User: The target is a bacterial ferredoxin.

Target sequence: MRITDFLVMDGEGDQIPADPHGNHVAFNCFECGYPVVAGSLEKERGSDEDCPAACRGCGAEYFVDLRLGSKKMYIHLL

Starting minibinder: SSEEEEEIVEFLFKQYQKMKPSKGIESVPEEEALDIMVALVRQARRAEREGKVKVSPEDLLDEVIEELKSVAKNQ

Folding the sequences together gives this model.
Amino acid sequence: MRITDFLVMDGEGDQIPADPHGNHVAFNCFECGYPVVAGSLEKERGSDEDCPAACRGCGAEYFVDLRLGSKKMYIHLL
Amino acid sequence: SSEEEEEIVEFLFKQYQKMKPSKGIESVPEEEALDIMVALVRQARRAEREGKVKVSPEDLLDEVIEELKSVAKNQ
């Protein structure tokens, strides 16, 4: 599933600057600004709460919650 | 600028090409690898413009390789 055209929001529903490309999204860590990349496919880093993507700058963990019908994604800080 | 981003992406792509036989990531399509590189570089440049963090091209390469390994293991 390509997510390139999805709107990207934080966990509060505010749109954030991010780069969805193909099956991946890159964003800046909400805590320190370091770039984080997450995958959207099952068991990829960042694909769900049990498989998070960690910021290598500060250790904050994220997962991506896709809303396919509305073409939106929410990036949740754990 | 977009020119600086292109230079970094070119560096990443050249290094990735050299590394992919030894990293077990040859199964990942090159188009997907390039998408990841472009996205990460844009966000790294944003972080630098905002004064939050400066990320070296070498650190970005590490991020790319780790994501590609994750993709390859889920194939």

Expert: All structures and outcomes here come from comparing computed predictions, not from measurements.

User: The first step is D35N+E63D. On the binder, D35 in helix 2 rests against target H21, while E63 in helix 3 touches target Y34 and forms a salt bridge with R56. Is this variant predicted to hold the target more tightly?

Expert: Seemingly not; its modelled grip stays similar, and the starting design remains the current lead. N35 still meets H21, and D63 keeps the bridge while hydrogen bonding to Y34. These conservative swaps probably preserve what the old side chains provide.

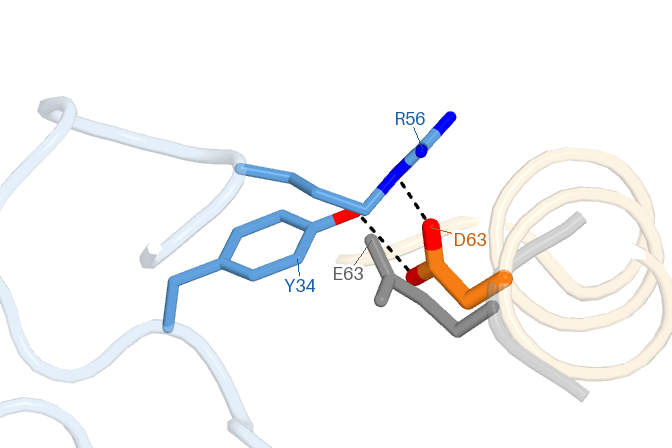
E63D beside target Y34 and R56, with the old side chain gray, the new one orange and target residues blue. The close-ups each come from a single predicted structure, whose polar contacts are dashed; the text goes by what most predictions agree on, which may be fewer bonds.

User: L40A shortens a helix 2 leucine that lies against target P35 and V37. Is the predicted effect on affinity positive, negative, or null?

Expert: Negative, so L40 stays. Alanine only grazes target A26, P35 and V37. It probably leaves this nonpolar strand surface poorly covered, and new polar contacts from binder E63 do not compensate.

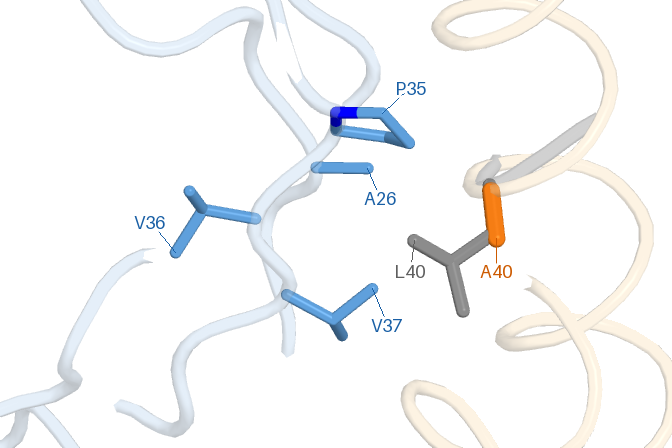
L40A with target A26, P35, V36 and V37.

User: In helix 3, L60 just brushes target P35, while E67 hydrogen bonds to target H24 and touches V37. Rate L60F+E67N as a modification to binding.

Expert: Very harmful, the prediction suggests, and the pair is dropped. No reliable bound arrangement emerges. The ring might crowd the interface, or asparagine might be too short to reach H24, but neither swap can be singled out.

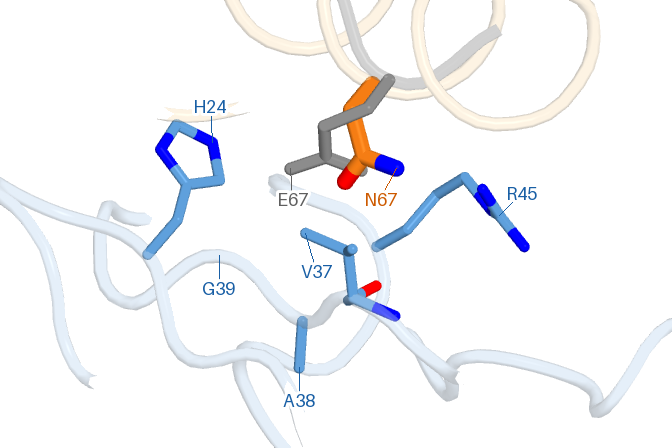
E67N with target H24, V37, A38, G39 and R45.

User: R42H+A44I alters helix 2, where R42 forms a salt bridge with target D19 and A44 lightly touches target N28 and P35. Does the modelled hold tighten?

Expert: Seemingly not; the predicted grip loosens sharply, so neither swap is kept. The binder cannot be placed with confidence. Histidine is shorter than arginine and usually uncharged, which could cost the bridge, and isoleucine may not fit where alanine sits.

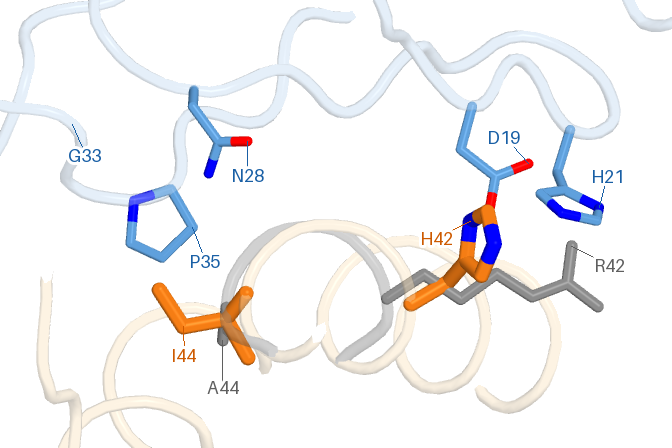
R42H+A44I with target D19, H21, N28, G33 and P35.

User: A47 in helix 2 skims target N28 and G33, and E66 in helix 3 skims target R45 and R56. Is the computed effect of A47P+E66K positive, negative, or null?

Expert: Strongly negative, and the current lead stands. There is no trustworthy complex to read contacts from. Proline may disrupt the helix, and lysine would bring positive charge near two arginines; either could be responsible.

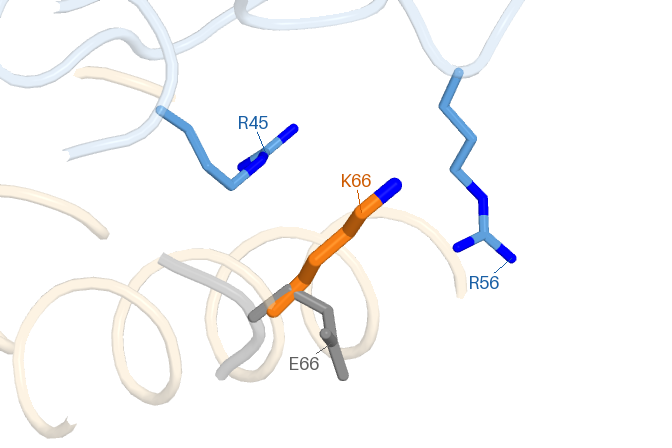
E66K with target R45 and R56.

User: E63F puts an aromatic ring in place of the glutamate that touches target Y34 and pairs with R56. How does it rate?

Expert: Most likely neutral for predicted binding, so it is not carried forward. F63 lies against target Y34, P35, V37 and R56, but the salt bridge goes, as do hydrogen bonds from binder E32 and E67 to target H24. Added nonpolar contact may roughly offset those losses.

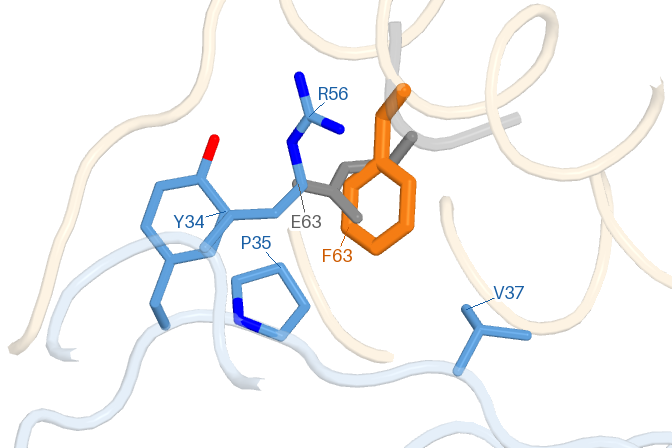
E63F with target Y34, P35, V37 and R56.

User: E63A+E66F replaces that same partner of target R56, along with the glutamate at the fringe of target R45 and R56. Is a tighter hold expected?

Expert: Seemingly not; the computed grip loosens, and both swaps are discarded. F66 settles against R45, but A63 hardly reaches R56, and binder E32 and I36 lose interactions with target H24. Alanine may offer too little surface to replace the bridge, though F66 could share the blame.

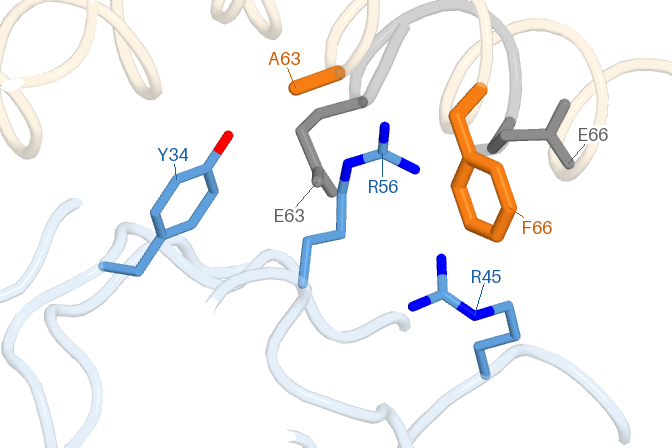
E63A+E66F with target Y34, R45 and R56.

User: Next is V38I+Q43R in helix 2. V38 scarcely meets target H21. Q43 lies across target A18, D19, A26, F27 and N28, hydrogen bonding with D19 and N28. Is the predicted effect on affinity positive, negative, or null?

Expert: Positive, and this becomes the current lead. I38 rests on H21. R43 covers the same patch as glutamine, adding a salt bridge with D19 and a hydrogen bond to the backbone of target P17. Binder R46 also pairs with D19. More positive charge around that aspartate plausibly helps, although this step does not separate the two swaps.

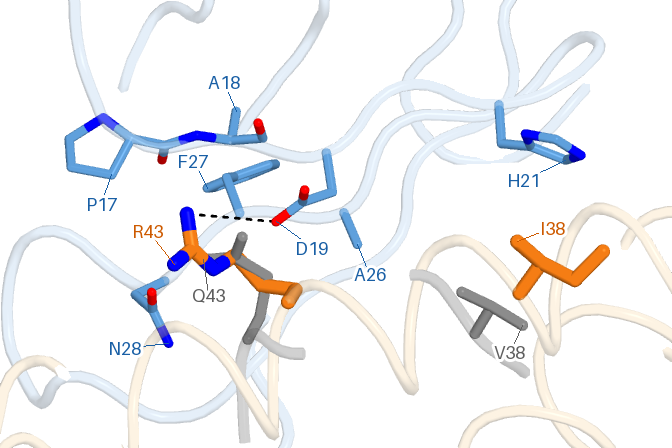
V38I+Q43R with target P17, D19, H21, N28 and their neighbours.

User: In the current lead, E67 touches target H24 and V37, with a hydrogen bond to H24 and a salt bridge to R45. Rate E67Q.

Expert: Beneficial, most likely, by the prediction, and it joins the current lead. Q67 keeps the H24 bond, reaches target A38, and hydrogen bonds to both the side chain and backbone of R45. An amide donates as well as accepts hydrogen bonds, which may suit this site better than a carboxylate of the same length.

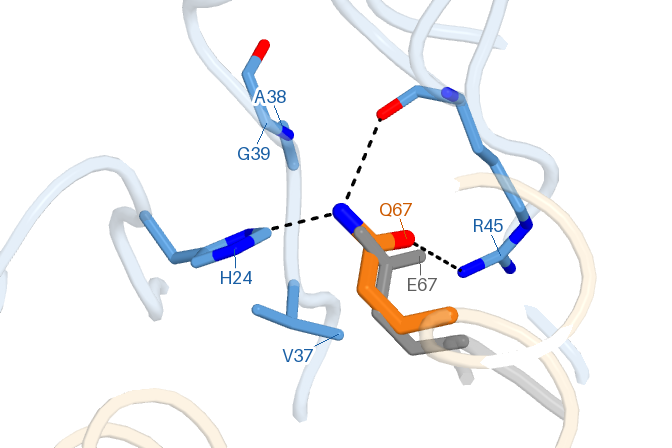
E67Q with target H24, V37, A38, G39 and R45.

User: S70G removes a helix 3 side chain. The serine sits against target R45 and hydrogen bonds to its backbone. Does the variant hold on more tightly in the prediction?

Expert: Seemingly not; its modelled grip loosens greatly, so S70 stays. G70 only grazes target E44, and binder E66 loses its contact with R45. The serine probably secures this target loop, and glycine may also make the helix less stable.

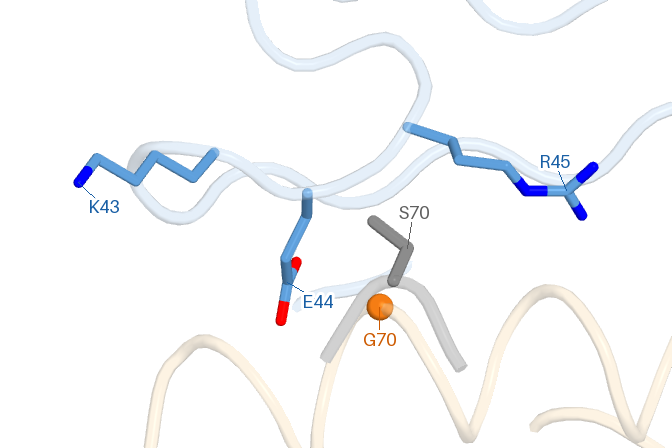
S70G with target K43, E44 and R45.

User: Binder R42 now touches target D19 and hydrogen bonds to H21. Is the expected effect of R42K on affinity positive, negative, or null?

Expert: Negative, and arginine is retained. K42 still touches D19 but lacks the H21 bond, and binder I38 slips off H21 too. Positive charge alone seems insufficient; arginine's broad, branched tip can probably engage neighbours that lysine cannot.

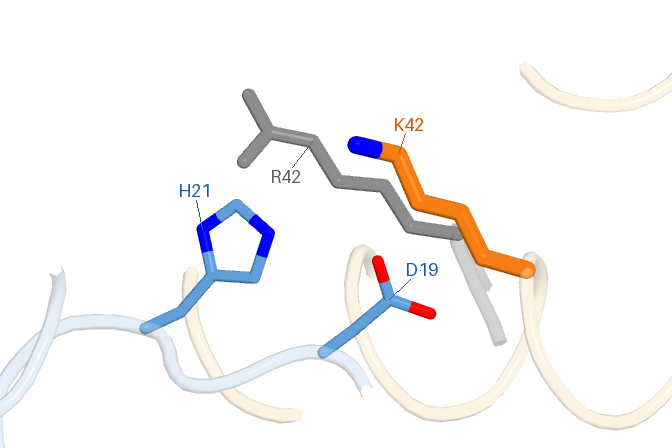
R42K with target D19 and H21.

User: Binder R43 spans target P17 to D19 and A26 to N28, with a salt bridge to D19. V55, in a binder loop, sits on target Y34 and P35. How would you rate R43L+V55F?

Expert: Most likely very harmful to predicted binding, leaving the current lead unchanged. No dependable placement of the binder appears. Leucine cannot make arginine's polar interactions, and phenylalanine may be too bulky for the loop site, but their separate costs are unknown.

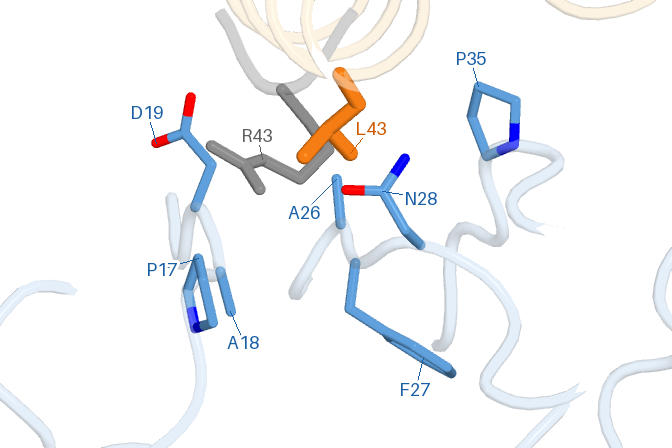
R43L with target D19, A26, F27, N28 and their neighbours.

User: E31D shortens a helix 2 glutamate that makes only glancing contact with target R2. Is the computed grip any tighter?

Expert: Seemingly not; it is predicted to stay similar, and the swap is not adopted. D31 has no consistent contact with the target, so this position probably lies too far out for a small change to matter.

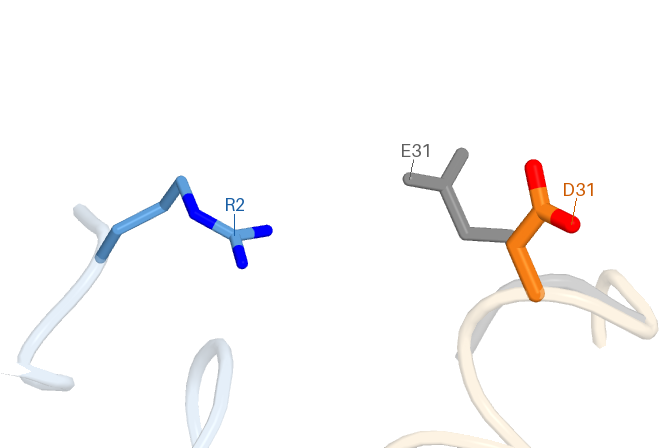
E31D with target R2.

User: A39L+R43Q enlarges a helix 2 alanine that now just brushes target D19, H21 and A26, and returns the arginine bridging D19 to glutamine. Positive, negative, or null for predicted affinity?

Expert: Negative, so A39 and R43 remain. L39 presses against target D19, H21 and H24, while Q43 hydrogen bonds to D19 without a salt bridge. That fits the idea that R43's charge helps, but leucine crowding the aspartate could also contribute.

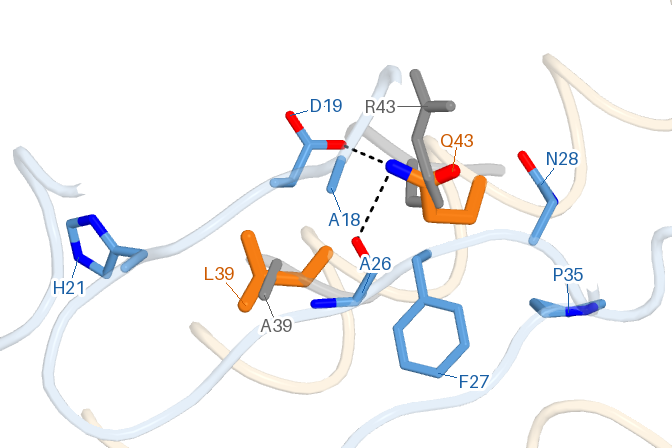
A39L+R43Q with target D19, H21, A26, N28 and their neighbours.

User: In helix 3, D62 forms a salt bridge with target R56, and E63 pairs with both target R45 and R56. Rate D62E+E63V.

Expert: Beneficial, most likely, as modelled, and both swaps enter the current lead. E62 and V63 rest against R56 without those bridges. Elsewhere, binder R42 regains its bridge to target D19 as binder R46 loses its own. The contacts do not clearly explain the gain, though they agree with E63F that position 63 need not be acidic.

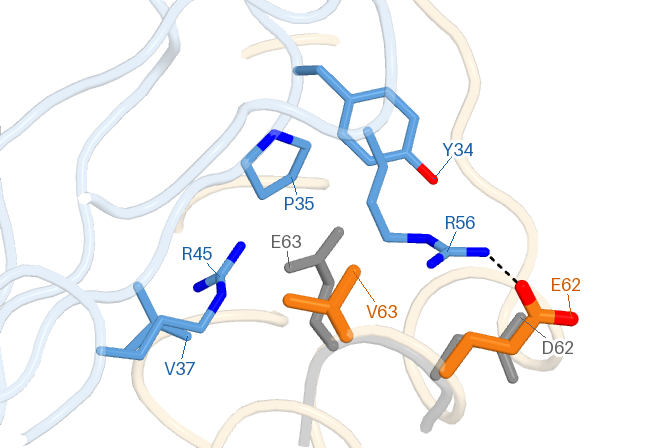
D62E+E63V with target Y34, P35, V37, R45 and R56.

User: R42E reverses the charge of a binder arginine paired with target D19. Is this variant predicted to hold on more tightly?

Expert: Seemingly not; its expected grip is far looser, and R42 is kept. E42 puts negative charge beside D19, probably turning attraction into repulsion. Binder S70 also stops resting against target R45.

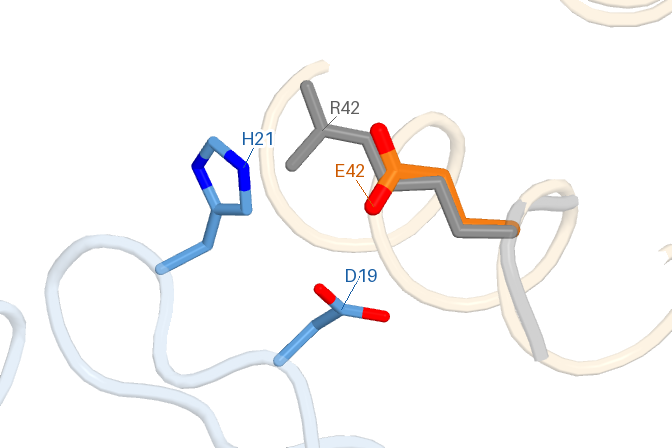
R42E with target D19 and H21.

User: Which design comes out best overall?

Expert: The one carrying V38I+Q43R+D62E+E63V+E67Q. It is predicted to bind far better than the starting design, with a confidently modelled interface.

Final sequence: SSEEEEEIVEFLFKQYQKMKPSKGIESVPEEEALDIMIALVRRARRAEREGKVKVSPEDLLEVVIEQLKSVAKNQ

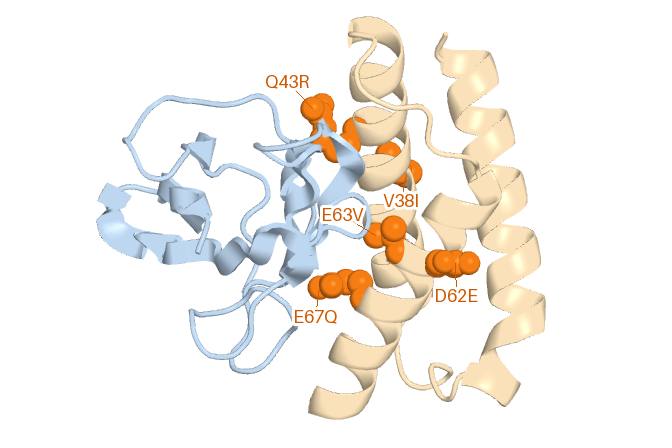
The whole final complex, with the target pale blue, the binder pale orange and side chains that differ from the start as orange spheres.

User: What does this target want from a binder?

Expert: On helix 2, the predictions favor arginines at 42 and 43 around target D19. Even lysine falls short at 42, while the support for R43 comes only from paired swaps. They also favor leucine over alanine at 40, covering target P35 and V37.

On helix 3, they favor glutamine at 67 and serine at 70, both hydrogen bonding to target R45. Position 63 is more permissive: phenylalanine is tolerated, and valine alongside E62 does well against target R56.

They argue against negative charge at 42 and against trimming the side chains at 40 or 70. Proline in helix 2, lysine near the target's arginines, and extra bulk at 44, 55 or 60 are also suspect, though each appears only alongside another swap.